Nanobody variants against ribosomal protein S30

The nanobody covers a stretch of beta sheet on the 30S ribosomal protein S30 from Cyclobacteriaceae, along with a neighbouring loop and part of a helix. Every structure here, and every gain, loss or tie, is computed rather than measured.

Target sequence: MNYTENYKGIKIDVQAPQVDLPDGVQAQIRKAIDKLSRFTNSINAIDLYFNISGTGKTAERILGMRVGVPGPDVFSEERGKDRWNTMLRAVTDKNIRQLQKDK

Starting nanobody: QLQLVESGGGLVQAGGSLRLSCTASGFASSMGWFRQGPGKEREFVASILGSGRFKEYADSVKGRFTISRDNAKNTLYLQMNSLKSEDTAVYYCAARAKPSSGRFRSEDYYDYWGKGTRVTVSS

Backbone model:
């Protein structure tokens, strides 16, 4: 599942080519953007990548988020076996911490 | 613990091309290239994040340089085209082994560094 959306003037690009994302993941992505936007109103792009690495018992979920702002972009990644929505919250919080640290 | 070995540097004419390689001793979540020209500080060139999903470039090399990686071989590449004399530098491979968070254009984002490979661009 791949999609592009403009949400509140922010370009969202989601790449999940071989991953079945849960129903309502789009709403959770929008919530993550709303949370990021409370910290800064300079976000112009969000890029998300959802993937699974490995097979069977060694399989891991990979979620990466790049936040495009004027100046240096921030990037955060989660790897593990957690639910997608839990991992989305984690990368969102990591990126918020990095945005706060530099501004 | 993670070791990085660059190769592929050399002398090349302006307008020419060169391909750098960096072999890592294990998997790295993010990898990148930095360079240090004569009398200059080391500067960001390009990075590849998210196991190859996101590629980012310094403005000075956009459209001329292409970063890529082969995860099966733990190898990072930099294809350099349309080379200019200002591209003359020692090129360093850099890596972050574990998933992380931060400003990936900063040297501080990367924990492991190679010893570098020299690129000289002649007129």
């Amino acid at each position: 599942m791949n999609y592009t959306e403009n949400y509140k003037g922010i370009k969202i690009d989601v790449q999940a080519p071989q991953v079945d994302l849960p129903d309502g993941v789009q709403a959770q992505i929008r919530k993550a953007i709303d949370k990021l936007s409370r910290f800064t109103n300079s976000i112009n792009a969000i890029d998300l990548y959802f993937n699974i690495s490995g097979t069977g018992k060694t399989a891991e979920r990979i979620l990466g988020m790049r936040v495009g702002v004027p100046g240096p972009d921030v990037f955060s990644e989660e790897r593990g076996k957690d639910r997608w929505n839990t991992m989305l919250r984690a990368v969102t919080d990591k990126n918020i911490r990095q945005l706060q640290k530099d501004k | 613990q993670l070791q990085l070995v660059e190769s592929g540097g050399g002398l090349v004419q302006a307008g020419g091309s060169l391909r750098l390689s960096c072999t890592a001793s294990g998997f790295a979540s993010s990898m990148g290239w930095f360079r240090q020209g004569p009398g200059k500080e080391r500067e960001f060139v390009a990075s590849i994040l998210g196991s190859g999903r996101f590629k980012e470039y310094a403005d000075s090399v956009k459209g001329r340089f292409t970063i890529s990686r082969d995860n099966a071989k733990n190898t990072l590449y930099l294809q350099m085209n349309s080379l200019k004399s200002e591209d003359t530098a020692v090129y360093y491979c850099a890596a972050r082994a574990k998933p992380s968070s931060g400003r990936f254009r900063s040297e501080d984002y990367y924990d492991y560094w190679g010893k570098g490979t020299r690129v000289t661009v002649s007129s």

Residues are numbered sequentially along each chain, without an antibody scheme. Mutations are always in the binder, and each variant is made from and compared with the template, the best design so far.

What does L49->F + R103->I do? L49 rests on target F75, while R103 contacts target P72 and V74 and forms a salt bridge with D102.

Prediction: The variant ranks worse and cannot be placed reliably. Isoleucine cannot keep the salt bridge, though either mutation could be responsible.

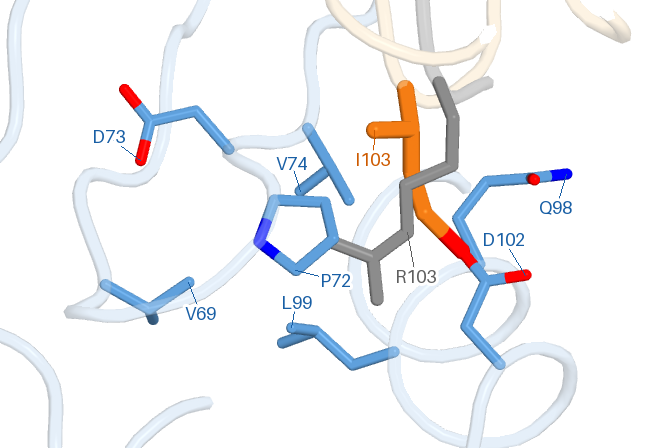
R103->I near target P72, V74 and D102, with the old side chain gray, the new orange and target residues blue. Throughout, dashed lines are the polar contacts of just the one model drawn; the discussion ignores those that don't recur across predictions.

What about K98->A + S100->G? K98 has no lasting target contact, and S100 pairs its backbone with that of target E77.

Prediction: Predicted affinity rises, and both mutations enter the template. G100 keeps the backbone hydrogen bond and A98 gains no steady partner, so the contacts leave the improvement unexplained.

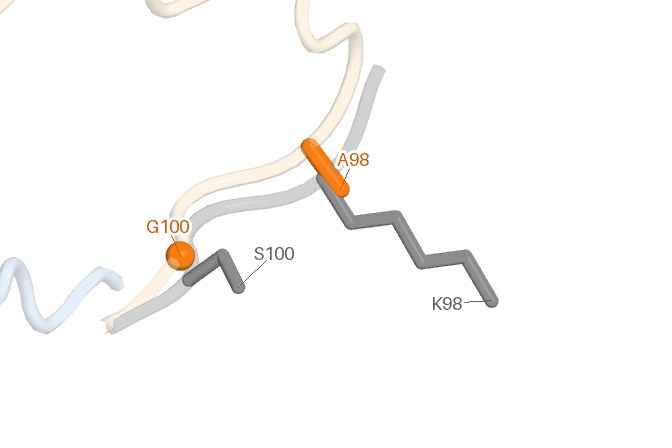
K98->A + S100->G, with no target residue near enough to draw.

How does F27->N + G50->R fare? F27 now grazes target R79, and G50 brushes target Y49, F75 and E77.

Prediction: It ranks far worse, with no dependable binding geometry. Arginine may not fit where glycine sat, but its effect is not isolated.

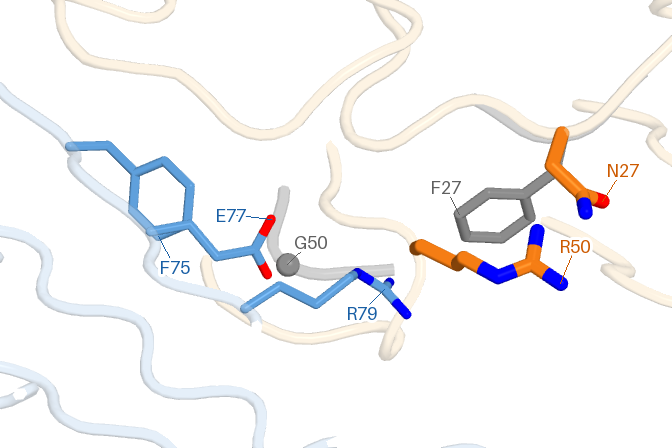
F27->N + G50->R laid onto the earlier pose, beside target F75, E77 and R79.

What follows from G100->Y + Y109->F? G100 bonds to the backbone of target E77, and Y109 skims target F75.

Prediction: Predicted affinity falls. F109 still skims F75, but Y100 makes only glancing contacts and loses the backbone bond, the likelier cause.

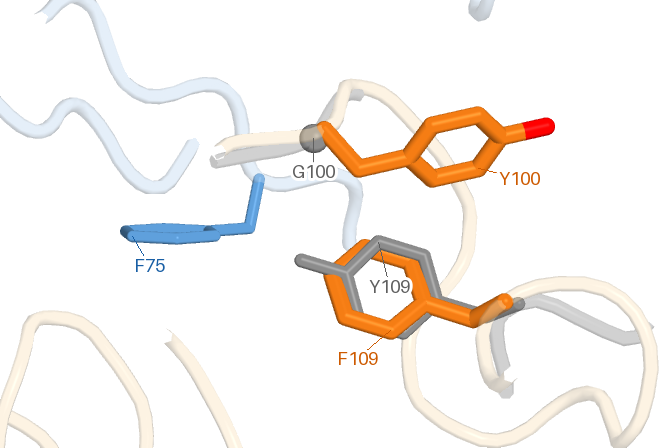
G100->Y + Y109->F beside target F75.

And S101->N + Y109->R? S101 hydrogen-bonds to target S76 and touches K94 in the target helix; Y109 lightly meets target F75.

Prediction: The pair is predicted to impair binding severely, and its placement is uncertain. Asparagine may suit the space between strand and helix poorly, or the added charge may be unwelcome.

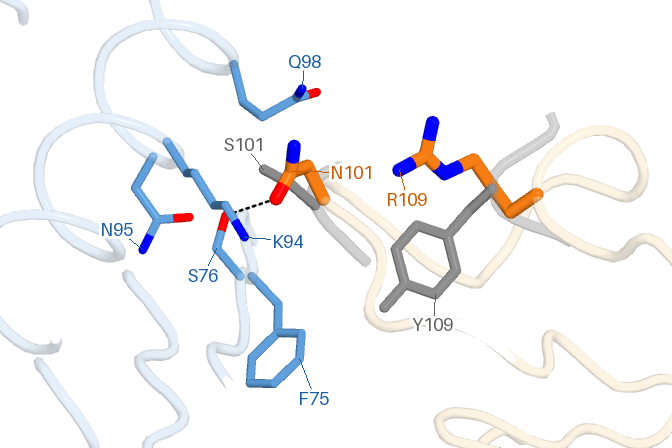
S101->N + Y109->R near target F75, S76 and K94.

What happens with P99->V + G102->Y? P99 lies against target E77 and R79, and G102 shares a backbone hydrogen bond with target F75.

Prediction: The variant ranks far worse and yields no convincing complex. A large ring replacing glycine could obstruct the backbone pairing.

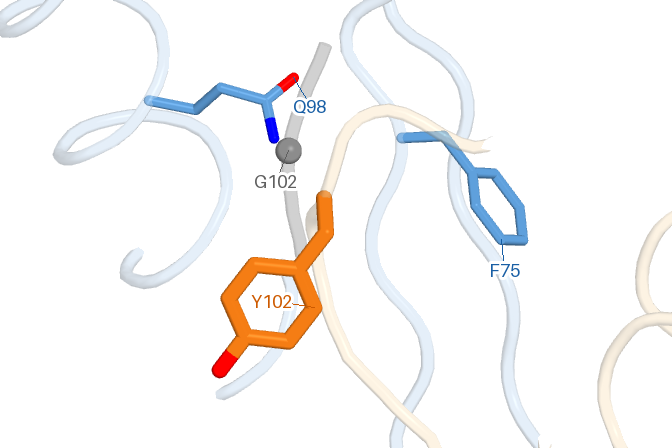
G102->Y near target F75 and Q98.

What does G102->N do alone, at that same backbone contact with target F75?

Prediction: Predicted affinity falls steeply, with no reliable pose. This position probably needs glycine's small size or backbone freedom to lie against the target strand.

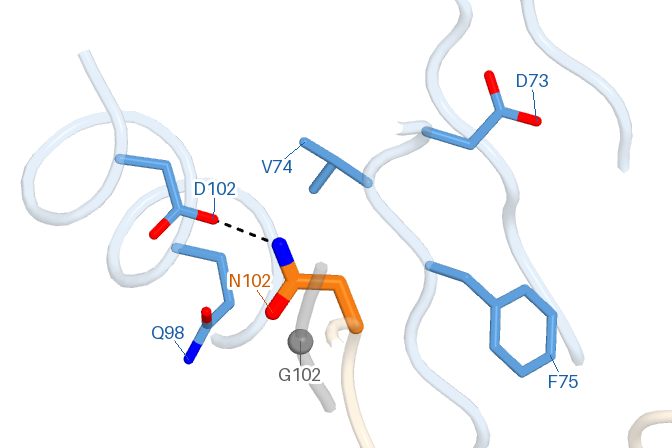
G102->N near target V74, F75 and Q98.

How does L49->F fare alone, replacing the leucine against target F75?

Prediction: It ranks worse. F49 touches target R66 and F75, while binder F104 loses its packing against both. The new ring appears to compete with an existing one.

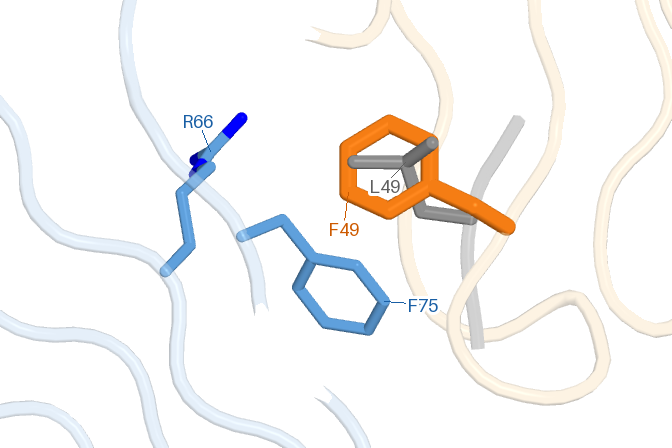
L49->F beside target R66 and F75.

What about E56->D + R103->N? E56 forms a salt bridge with target R66, while R103 bonds to the backbone of target P72 and leans on V74.

Prediction: Modelled affinity falls sharply, and no trustworthy pose emerges. Both replacements are shorter and may fail to reach their partners.

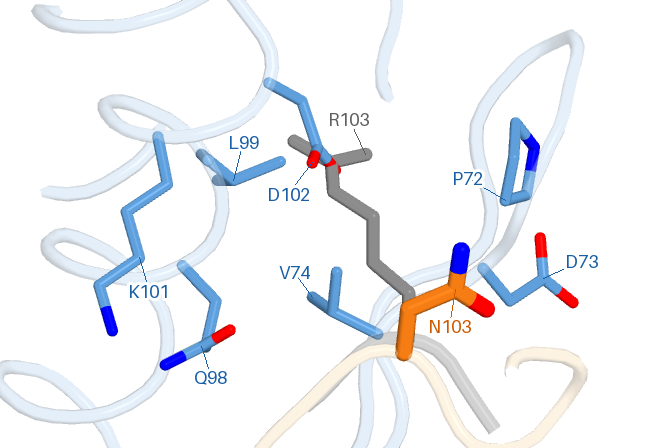
R103->N near target P72, V74 and D102.

What comes of S30->I + L49->V? S30 just reaches target F75, and L49 sits against it.

Prediction: This ranks far worse, with the binder's position unresolved. Valine might leave a gap, or isoleucine might crowd the same target ring.

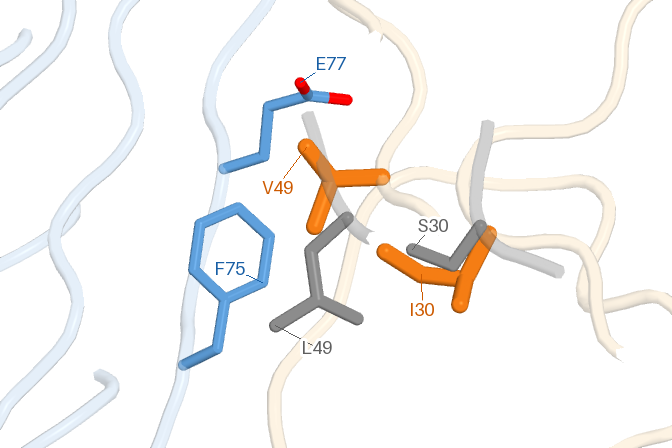
S30->I + L49->V near target F75 and E77.

What does R53->G do, removing a side chain that rests on target Y49?

Prediction: It is predicted to improve binding and joins the template. G53 has no steady contact, but binder S51 gains hydrogen bonds to target E77, and binder F54 reaches target R66. Glycine may let this loop settle more favorably.

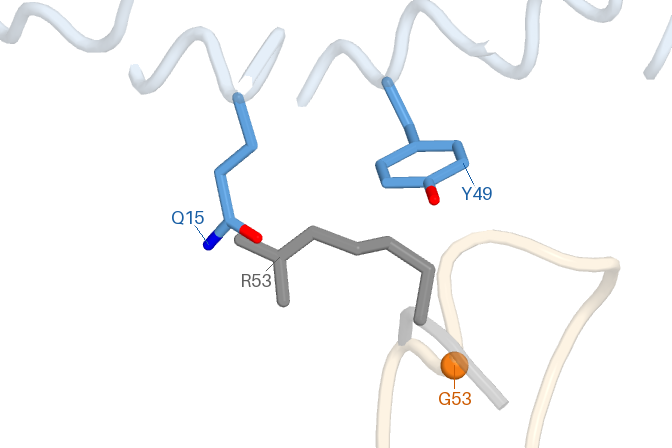
R53->G beside target Q15 and Y49.

How about P99->A + S101->I? P99 contacts target E77 and R79; S101 bonds to target S76 and touches K94.

Prediction: The variant ranks far worse. The pose shifts, leaving A99 grazing target F75 and I101 against target P72, V74 and D102, with a backbone bond to Q98. Binder G100 loses its pairing with target E77, which the new contacts apparently cannot offset.

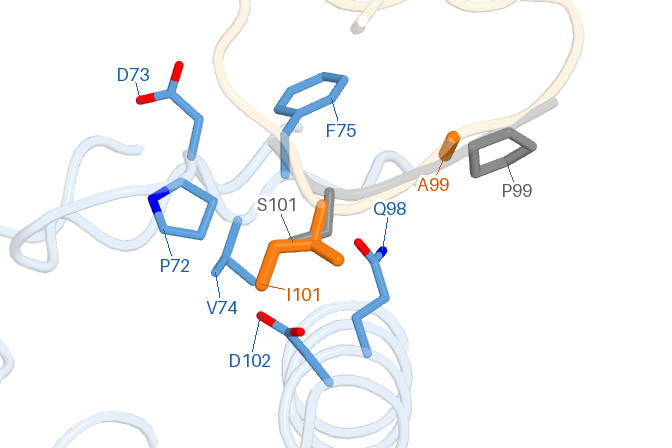
P99->A + S101->I near target P72, V74 and D102, with the old binder laid onto the new pose.

What if those positions, with the same initial contacts, take P99->L + S101->T?

Prediction: Predicted affinity is about unchanged, and the template stays. L99 keeps proline's partners, while T101 keeps the bond to target S76 and also touches Q98. Threonine's hydroxyl probably lets it stand in for serine.

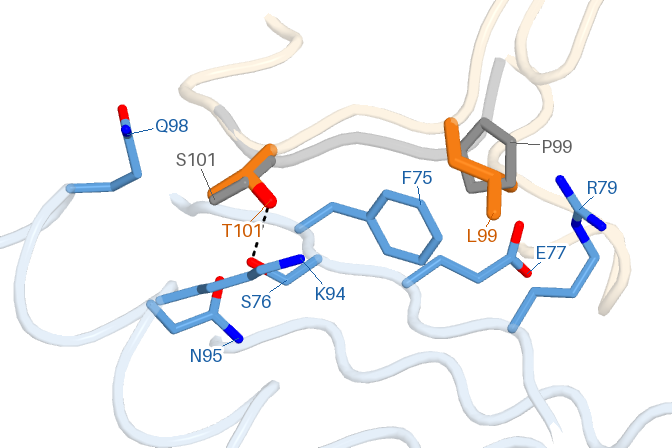
P99->L + S101->T near target S76, E77, R79 and Q98.

What does S101->Y + F104->N bring? S101 bonds to target S76, and F104 covers target R66, D73, V74 and F75.

Prediction: Computed affinity falls a long way, without a credible pose. Tyrosine may be too large for serine's place, and asparagine lacks phenylalanine's broad nonpolar face.

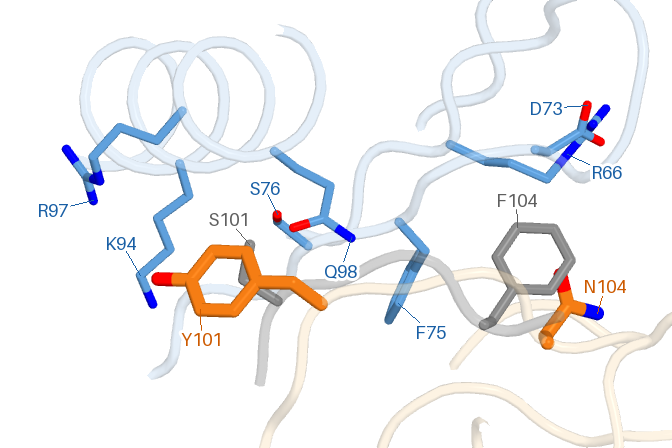
S101->Y + F104->N near target R66, F75, S76 and K94.

And S51->G + G100->A? S51 touches target I62 and hydrogen-bonds to E77, the target residue whose backbone pairs with G100.

Prediction: The variant ranks better and becomes the template. G51 only brushes target R79, but A100 keeps the pairing and adds packing and another hydrogen bond to E77. Binder F54 also reaches target G64, and binder S101 bonds to target Q98. A snugger fit seems likely, though neither mutation can be credited alone.

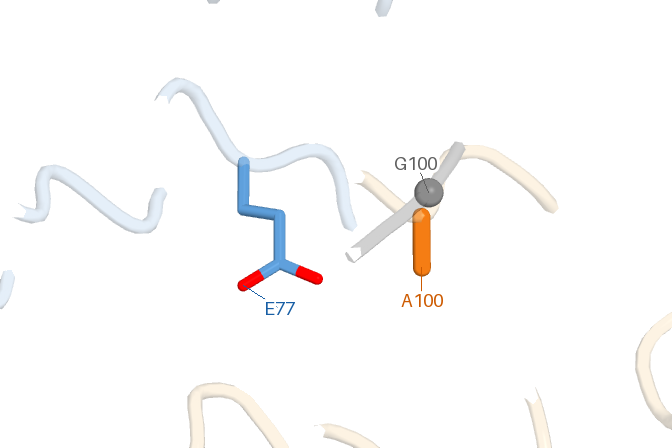
G100->A beside target E77.

How does G53->L + R103->L compare? G53 skims target Q15 and Y49, and R103 bonds to the backbones of target P72 and Q98.

Prediction: It ranks far worse and has no well-defined placement. Leucine's side chain cannot donate arginine's hydrogen bonds, and bulk at binder position 53 may also interfere.

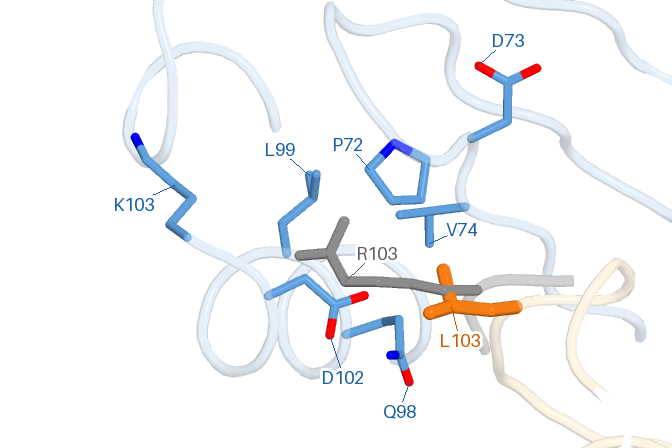
R103->L near target P72, V74 and Q98.

What does E56->D do alone? E56 pairs with target R66, close to the target's acidic D47 and D73.

Prediction: It is predicted to impair binding greatly. D56 holds no steady contact, and binder A100 and R103 lose some of theirs. With the charge unchanged, glutamate's extra reach seems to be what matters.

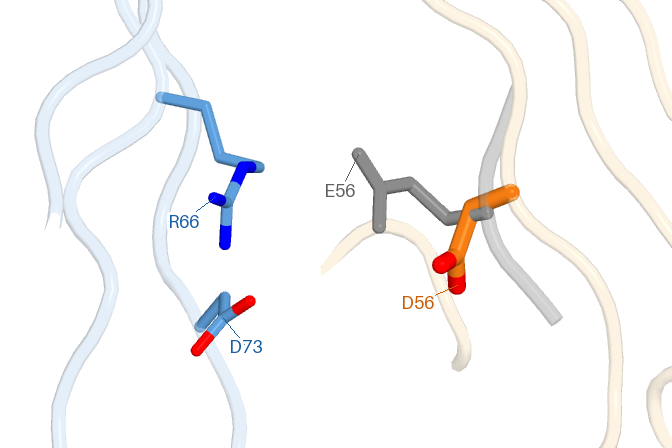
E56->D beside target R66 and D73.

What about A98->M + G102->N? A98 now rests against target R79, and G102 pairs with the backbone of target F75.

Prediction: The pair ranks far worse, its geometry uncertain. G102->N did likewise alone, so little can be inferred about methionine.

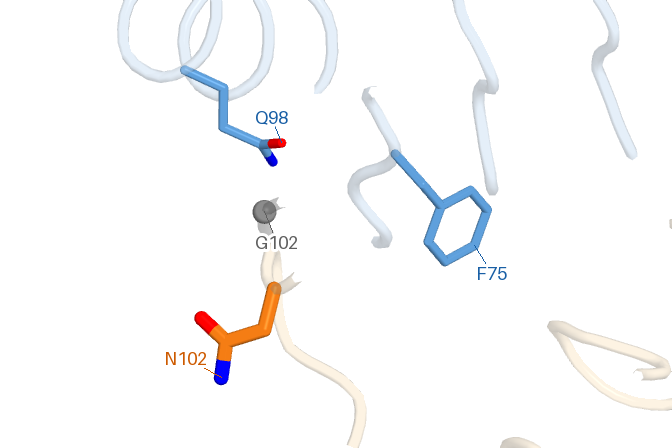
G102->N near target F75 and Q98.

What happens with S30->W, where serine lightly touches target F75?

Prediction: Predicted affinity falls heavily, and the binder finds no dependable position. There may be too little room for tryptophan, consistent with the variant carrying isoleucine here.

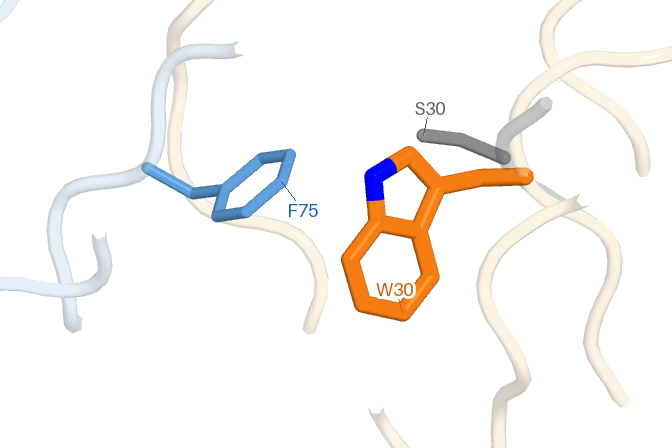
S30->W beside target F75.

The best design carries S51->G + R53->G + K98->A + S100->A. It ranks far better than the start, and its interface is predicted with confidence.

Its sequence: QLQLVESGGGLVQAGGSLRLSCTASGFASSMGWFRQGPGKEREFVASILGGGGFKEYADSVKGRFTISRDNAKNTLYLQMNSLKSEDTAVYYCAARAAPASGRFRSEDYYDYWGKGTRVTVSS

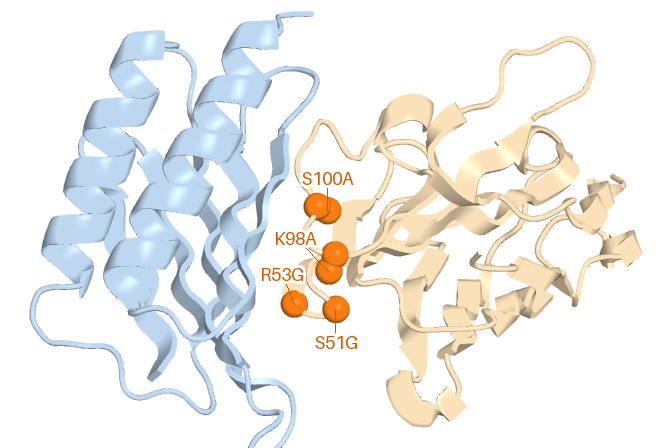
The final complex, with the target pale blue, the binder pale orange and side chains that differ from the start as orange spheres.

The predictions favor a binder loop that pairs with the target strand, joining binder A100 to target E77 and binder G102 to target F75 through their backbones. That loop does best with a small residue at 100, a small hydroxyl-bearing one at 101 for target S76, and glycine at 102. Leucine at 99 appears tolerated alongside threonine at 101.

Around target F75, the favored binder places L49, F54 and F104, with the long acidic E56 reaching target R66 and glycines at binder positions 51 and 53. Binder R103 donates hydrogen bonds to the target backbone, though it is never mutated alone. The predictions argue against bulk at binder positions 30 and 102, phenylalanine at 49 and a shorter acid at 56, and, less directly, against large side chains at 50, 100 and 101.